The target was the TIGR02301 family protein from Bosea.

Target sequence: MRLAIVIAFALASPALAQTQTQQNVMTHIARVVALSNKCAALKPNNMILGILMRQHGINLERQPYSDFVVGKGGEYAREIAPLDTAAACAMGRKLYGKAGEKVPDLLRD

Starting minibinder: MSPDDARRLYARVGRRGRRDMDRRIARGATPESLREALRNSELAAPPPADDEEDRRRRRRRRA

The two are predicted to dock like this:
Amino acid sequence: MRLAIVIAFALASPALAQTQTQQNVMTHIARVVALSNKCAALKPNNMILGILMRQHGINLERQPYSDFVVGKGGEYAREIAPLDTAAACAMGRKLYGKAGEKVPDLLRD
Amino acid sequence: MSPDDARRLYARVGRRGRRDMDRRIARGATPESLREALRNSELAAPPPADDEEDRRRRRRRRA
């Protein structure tokens, strides 16, 4: 078996590519931040976000994570732009509050 | 919000999360205790944030 096959797999290193789980986590972070910007009463839960980012190897200060989360945040900010503050707060509590439907406890009052 | 402002905002979110993690570790938190805290907010891998189910339904409609 030729060494070239092994080298090709090394060039596709997971350390340079995002996993599906990383993308899901970053998309939730982007949505949480966008909702928090529209609803000052809701704040991102730094404890849970820190655990999620460490567990999934996400560093929002570096590419490709920074570009991904900015892109998703912009998309979601445009989607929720028509909401007034009360509606944004209600959505934030529904999706990410204590019993949040998407991920519990990412946004706190 | 401009893209540059958004990038700075997400960088702050990342730093705050890491700072909170470092503080908890300095106070004696173990990797196991931190995973237990996460369990209360998520039962498994986070579900897809986008409407993946809607994309699958669209693909089935094409067939």
């Amino acid at each position: 078996m030729r060494l070239a096959i092994v080298i090709a797999f090394a060039l596709a290193s997971p350390a340079l590519a995002q996993t599906q789980t990383q993308q899901n986590v970053m998309t939730h972070i982007a949505r949480v931040v966008a909702l928090s910007n529209k609803c000052a009463a809701l704040k991102p839960n730094n404890m849970i976000l820190g655990i999620l980012m460490r567990q999934h190897g996400i560093n929002l200060e570096r590419q490709p994570y920074s570009d991904f989360v900015v892109g998703k945040g912009g998309e979601y900010a445009r989607e929720i732009a028509p909401l007034d503050t009360a509606a944004a707060c209600a959505m934030g509590r529904k999706l990410y509050g204590k019993a949040g439907e998407k991920v519990p406890d990412l946004l706190r009052d | 919000m401009s893209p540059d402002d958004a990038r700075r905002l997400y960088a702050r979110v990342g730093r705050r999360g890491r700072r909170d993690m470092d503080r908890r570790i300095a106070r004696g938190a173990t990797p196991e205790s931190l995973r237990e805290a996460l369990r209360n907010s998520e039962l498994a891998a986070p579900p897809p944030a986008d409407d993946e189910e809607d994309r699958r339904r669209r693909r089935r409609r094409r067939a």

All structures and binding outcomes described here were computed, and none was measured.

The first candidate carried L38Y/P46V and was predicted to bind more tightly than the starting design. In the binder's second helix, Y38 kept the leucine's contact with target I51 but left L52, while V46 traded contact with target V25 for a backbone hydrogen bond to H28. Binder N40 and L43 also reached target P104. The pair was kept, making this the template for further substitutions.

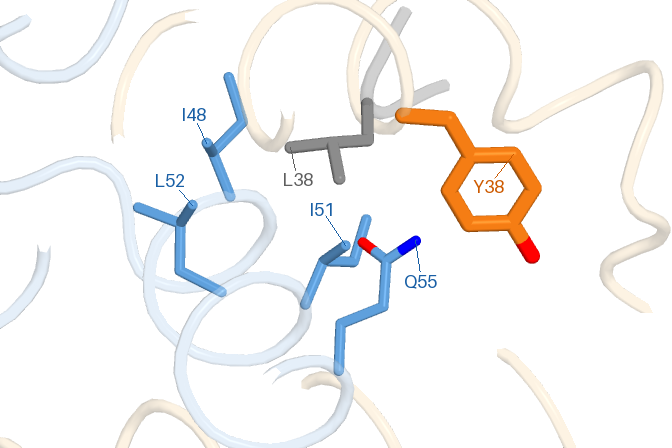
L38Y beside target I48, I51, L52 and Q55, with the old side chain gray, the new one orange and target residues blue. In every panel, a dashed line is a polar contact in that particular model; only those that persist from model to model count as bonds in the text.

With Y38V, the binder was expected to bind less tightly than the template. Valine still met target I51 and added Q55, but the pose shifted, and the binder lost its contacts with P104 and the hydrogen bond from its S41 to Q55. Those neighboring losses may have outweighed the gains, and Y38 stayed.

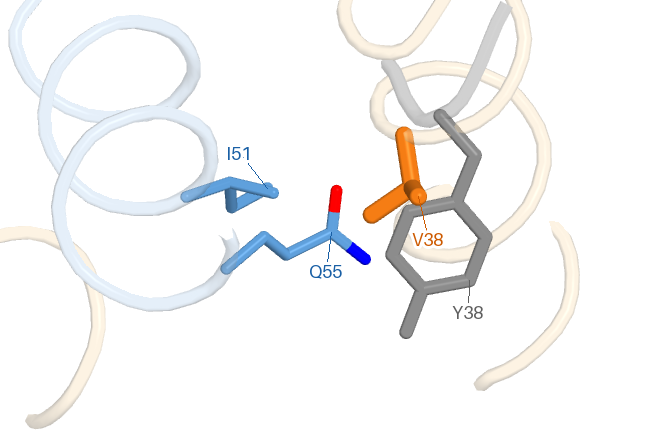
Y38V with target I51 and Q55.

For Y10F/M21V/E42D, predicted association was favored over the template. In the first helix, F10 lay against the same target residues as tyrosine had, A30, V33, V69 and V70, a nonpolar patch that plausibly had little use for a hydroxyl. V21 preserved contact with target G50 and I51, and position 42 still had no regular partner. Binder R7 gained a hydrogen bond to target S66. All three were carried forward, their separate contributions unknown.

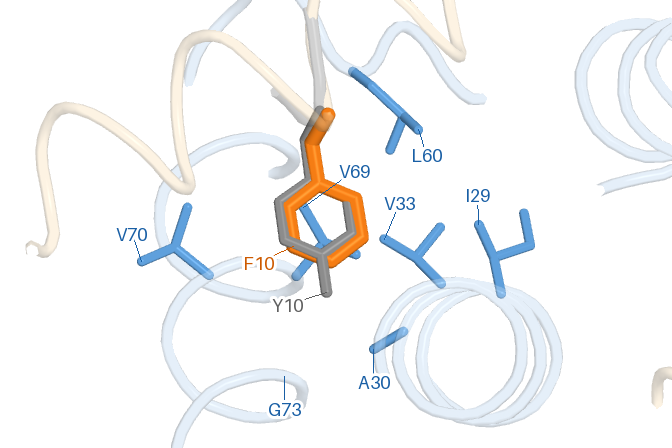
Y10F among target I29, A30, V33, L60, V69, V70 and G73.

When V13A/R18M/A45S was applied, predicted binding weakened greatly, and the binder could not be placed reliably. In the template, V13 had grazed target V33, L49, M53 and L60, R18 had formed a salt bridge with E61, and the backbone of A45 had hydrogen-bonded to N24. Losing nonpolar bulk or the charge pair could each have mattered. The candidate was dropped.

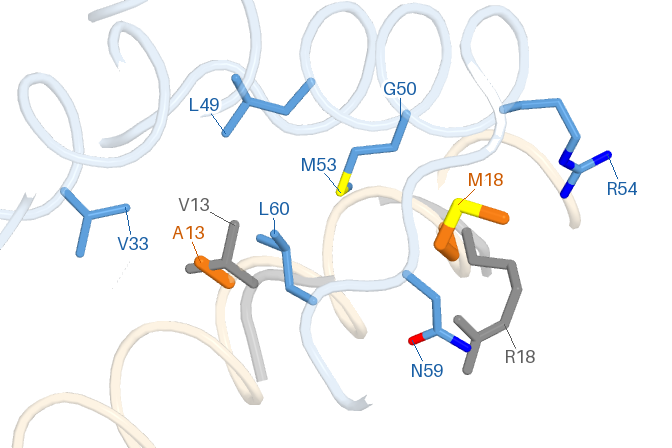
R18M and V13A near target V33, L49, G50, M53, R54, N59 and L60.

With L34K, weaker binding was expected, and the template stood. The leucine in the second helix had lightly brushed target I51, R54 and Q55, whereas lysine made no lasting contact. Binder Y38, N40 and S41 lost contacts too, suggesting that this peripheral leucine helped seat the helix.

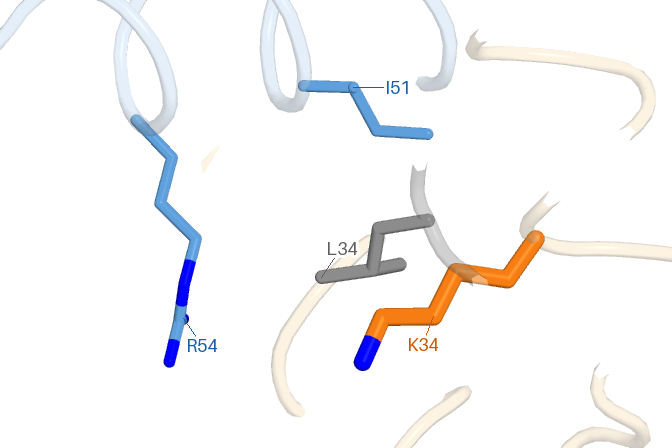
L34K near target I51 and R54.

For R16H, modelled association was disfavored relative to the template, so arginine stayed. Both side chains rested against target N46 from the first helix, and the local contact did not explain the difference. Farther away, binder S41 lost hydrogen bonds to target Q55 and H56, and N40 left P104.

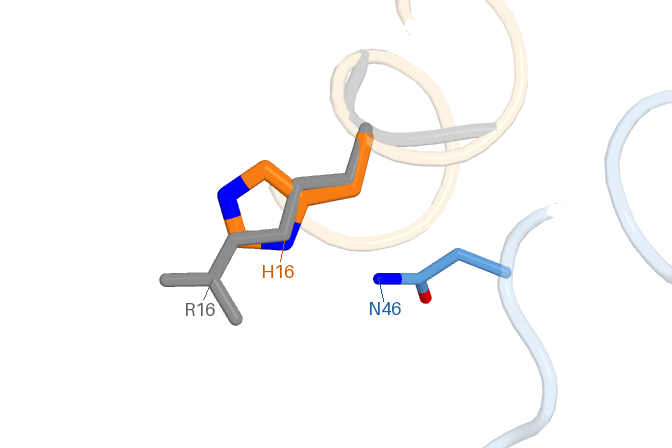
R16H beside target N46.

Applying R7Y/R18S/R55M weakened predicted binding. Y7 lay along target S66, D67 and V70 and hydrogen-bonded to D67, but could not reproduce arginine's salt bridge. S18 likewise exchanged a salt bridge with target E61 for a hydrogen bond to R54, while M55, in the third helix, only skimmed E79. Removing positive charge opposite acidic residues was a plausible cost, and none of the three was kept.

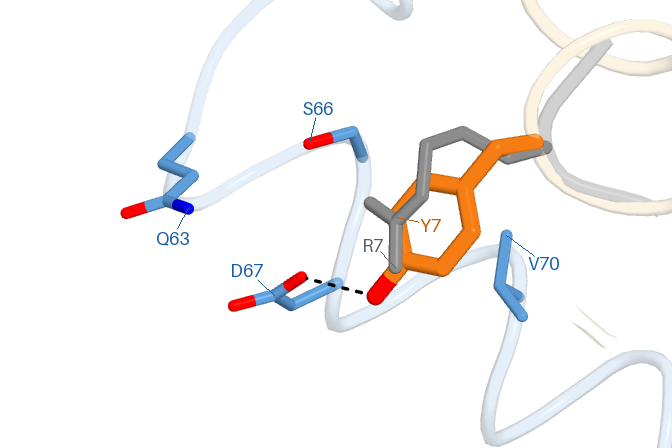
R7Y with target Q63, S66, D67 and V70.

With P31F, the binder was expected to bind more tightly. Proline, near the start of the second helix, had made no sustained contact, whereas phenylalanine covered target I51, R54 and Q55. The ring probably helped by burying the isoleucine and the aliphatic parts of its polar neighbors. The pose also shifted, bringing binder R35 to target Q55 and Y38 to M47. This became the template.

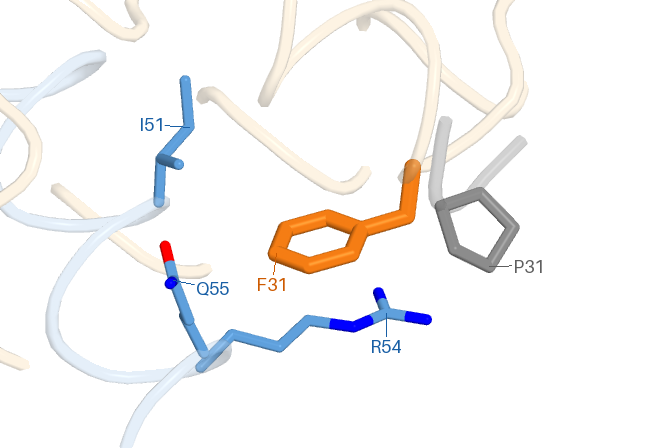
P31F against target I51, R54 and Q55.

For R15D/G17L/R35V, predicted association was strongly disfavored, and no dependable arrangement of the complex emerged. Binder R15 had paired with target E61, which aspartate would tend to repel. G17 had sat close to target N46, G50 and M53, perhaps leaving no room for leucine, and R35 had leaned on Q55. The set was discarded.

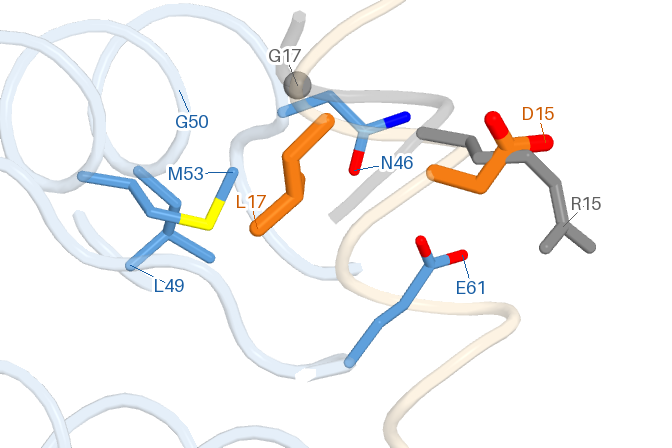
G17L and R15D near target N46, L49, G50, M53 and E61.

When V21W/P48L was applied, modelled binding fell sharply. Valine had fitted against target G50 and I51, while tryptophan met I51 and R54, and binder F31 lost those same residues. The large indole may therefore have displaced a useful neighbor. L48, in the loop, made fuller contact with target N24 than proline had, but the pair was not retained.

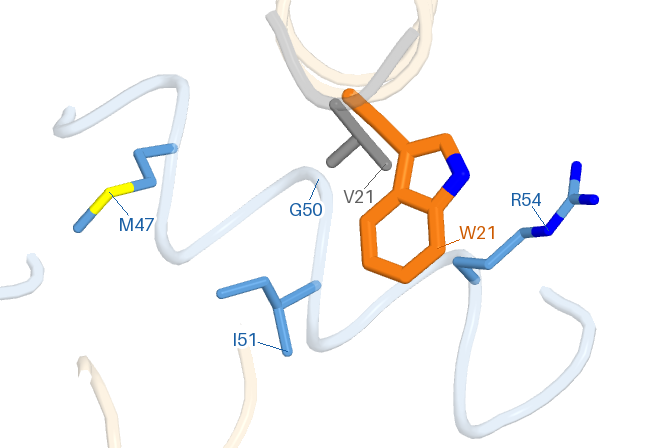
V21W with target M47, G50, I51 and R54.

With V21A/L43V/A49V, the binder was expected to bind far less tightly, and the template was unchanged. A21 still touched target G50 and I51, and V43 still touched L52, though both offered less nonpolar surface. In the loop, V49 stayed against target T27 and H28 but lost the backbone hydrogen bond to R31. Binder F31 also left I51. Several small losses may have added up.

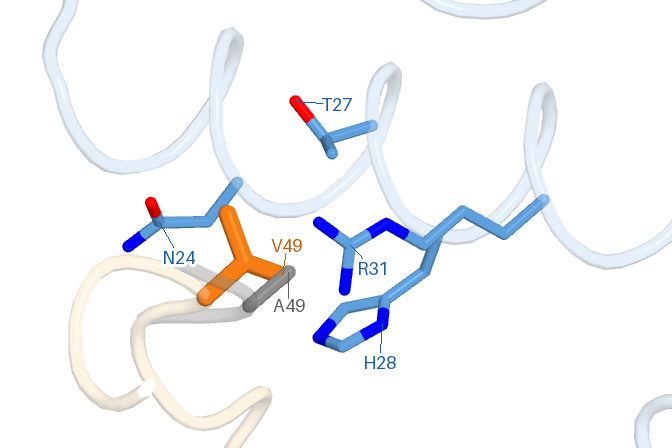
A49V beside target N24, T27, H28 and R31.

For R15N/F31M/A49G, predicted association was less favorable than for the template, which was kept. N15 gave up the salt bridge and only grazed target E61. M31 held target I51 and R54 but not Q55, and G49 lost the hold on T27 and H28 and the hydrogen bond to R31. Each substitution thinned the interface, so none could be singled out.

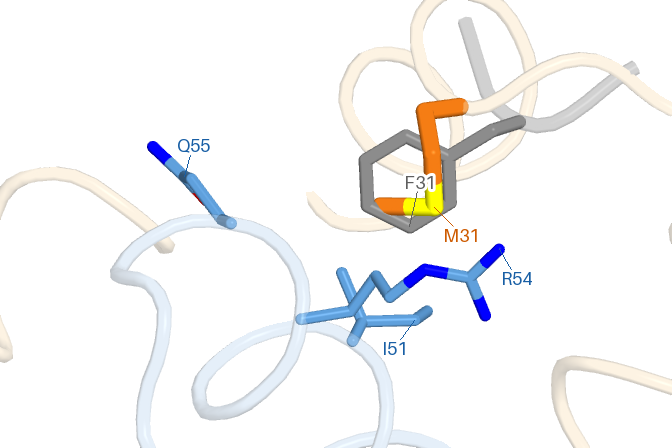
F31M with target I51, R54 and Q55.

Applying Y38R/D42P/L43A reduced predicted binding, and it was set aside. R38 met target L52 in place of M47, I48 and I51, putting a charge near nonpolar side chains. A43 moved from target L52 to P104. Position 42 remained out of regular contact, although proline there might have disturbed the second helix.

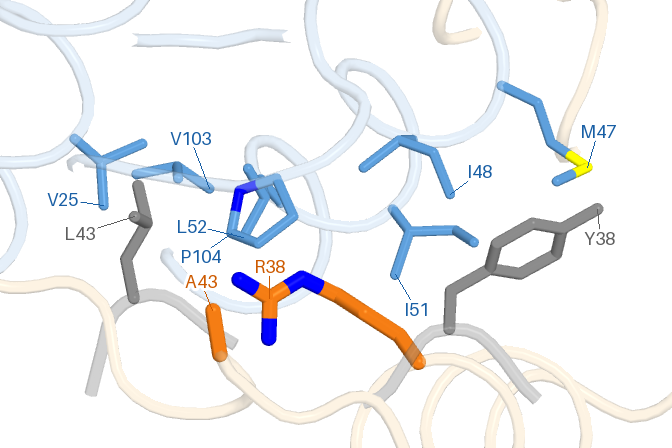
Y38R and L43A near target V25, M47, I48, I51, L52, V103 and P104.

With F10E, far weaker binding was expected, and the complex could not be modelled with confidence. The phenylalanine had nestled among target I29, A30, V33, L60, V69 and V70. Glutamate would remove that aromatic packing and bury a charge in a hydrophobic patch, the likely reason for the loss. F10 stayed.

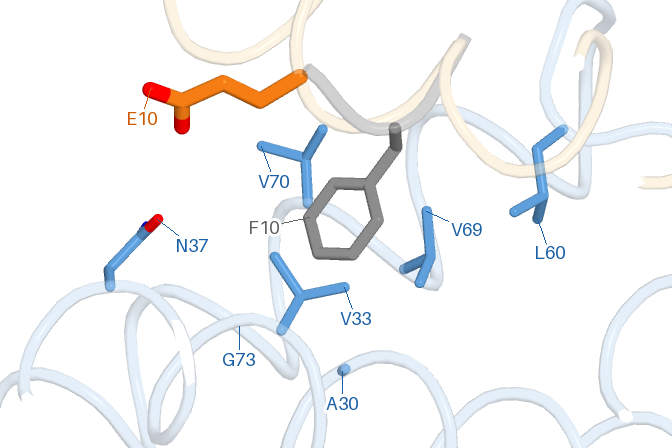
F10E laid onto the template's pose, among target A30, V33, N37, L60, V69, V70 and G73.

For R35V/S41E/D50L, predicted association was on par with the template, which remained in place. V35 loosened arginine's contact with target Q55, while E41 and L50 gave up contacts that were already faint. Tolerance of R35V here pointed toward R15D or G17L as the source of the earlier large loss.

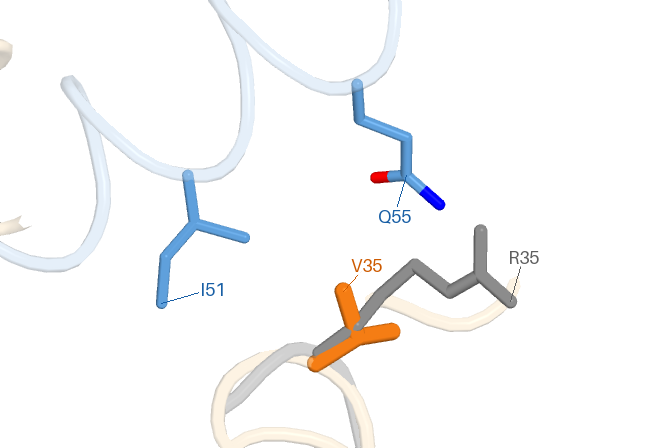
R35V near target I51 and Q55.

When A11K/N40M/V46F was applied, modelled binding stayed about the same. K11 reached target E61, F46 settled against V103, and M40 met I48, I51 and L52 while its backbone hydrogen-bonded to Q55. Binder D51 and D54 added salt bridges to target K102 and R31. The contacts did not explain the lack of improvement, and the substitutions were not adopted.

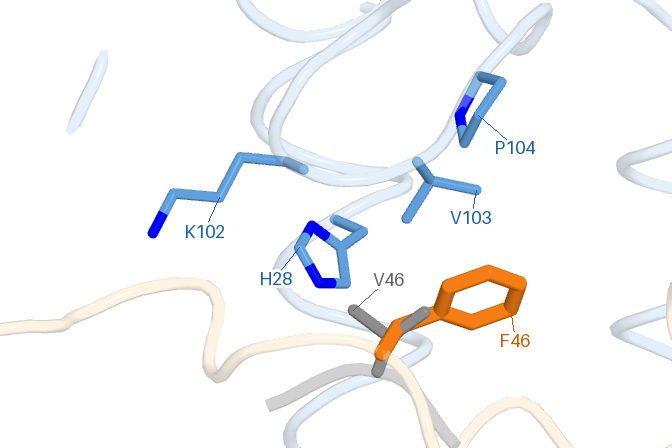
V46F with target H28, K102, V103 and P104.

With D20E/D22N/R24S, the binder was expected to bind about as tightly as the template, which again stood. E20 kept aspartate's contacts with target N46 and M47, N22 remained at the fringe of R54, and S24 largely withdrew from M47. This end of the first helix appeared tolerant of polar replacements.

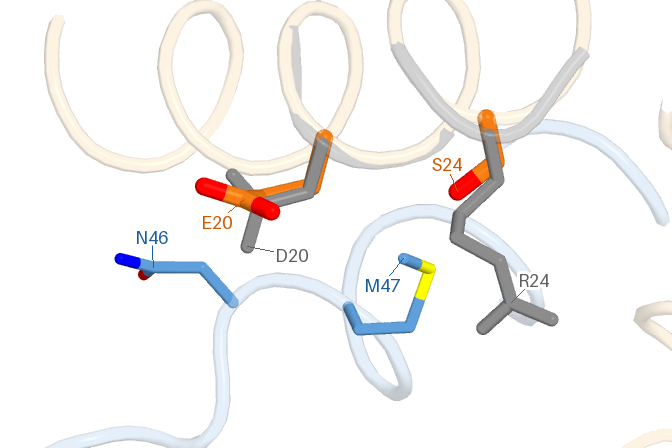
D20E and R24S beside target N46 and M47.

For D20E/Y38V/S41Q, predicted association was favored over the template, and the set was adopted. E20 again met target N46 and M47, and V38 kept I48 and I51 while releasing M47. Where serine had made only glancing contact, Q41 lay against target I48, V103 and P104 and hydrogen-bonded to the P104 backbone. Binder D42 gained contact with target L52 and a hydrogen bond to H56, although A49 lost its bond to R31. Y38V alone had been unfavorable in an earlier template, so its effect seemed to depend on its neighbors, perhaps the longer Q41 or the pose adopted with F31.

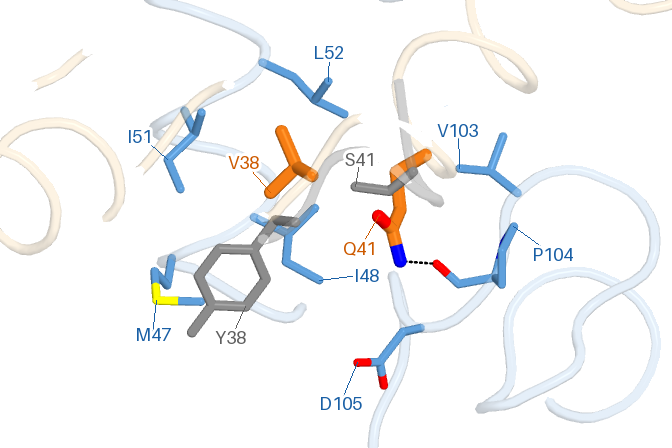
S41Q and Y38V with target M47, I48, I51, L52, V103, P104 and D105.

That last candidate was the best overall, with a confidently modelled interface and predicted binding far stronger than the starting design's. It carried Y10F/D20E/M21V/P31F/L38V/S41Q/E42D/P46V.

Final sequence: MSPDDARRLFARVGRRGRREVDRRIARGATFESLREAVRNQDLAAVPPADDEEDRRRRRRRRA

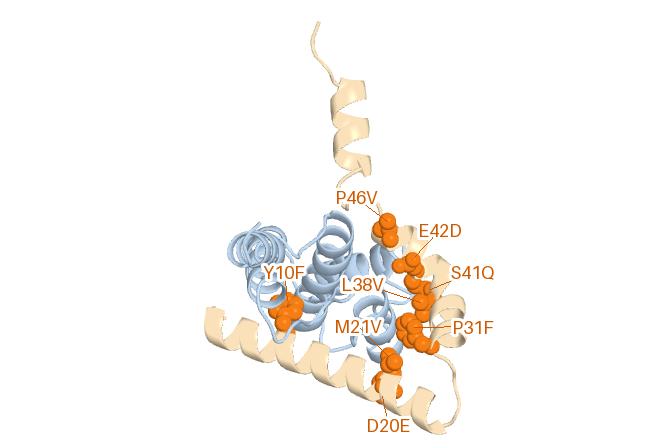
The final complex, with the target pale blue, the binder pale orange and side chains that differ from the start as orange spheres.

The predictions favored a binder that covered two nonpolar regions of this target. One, around target A30, V33, V69 and V70, suited an aromatic residue at binder position 10. The other, centered on target I51, suited phenylalanine at 31, leucine at 34, valine at 21 and a hydrophobic residue at 38 whose preferred size depended on context. Around them, the favored designs kept binder R7 opposite target D67, R15 and R18 opposite E61, and R16 beside N46. The best also placed Q41 within hydrogen-bonding reach of the target P104 backbone.

The clearest things to avoid were glutamate at binder position 10 and lysine at 34. Evidence from combined substitutions also argued against removing the arginines that faced target acids, putting arginine at 38, enlarging G17, or making position 21 much larger or smaller. Added contacts alone did not guarantee better predicted binding.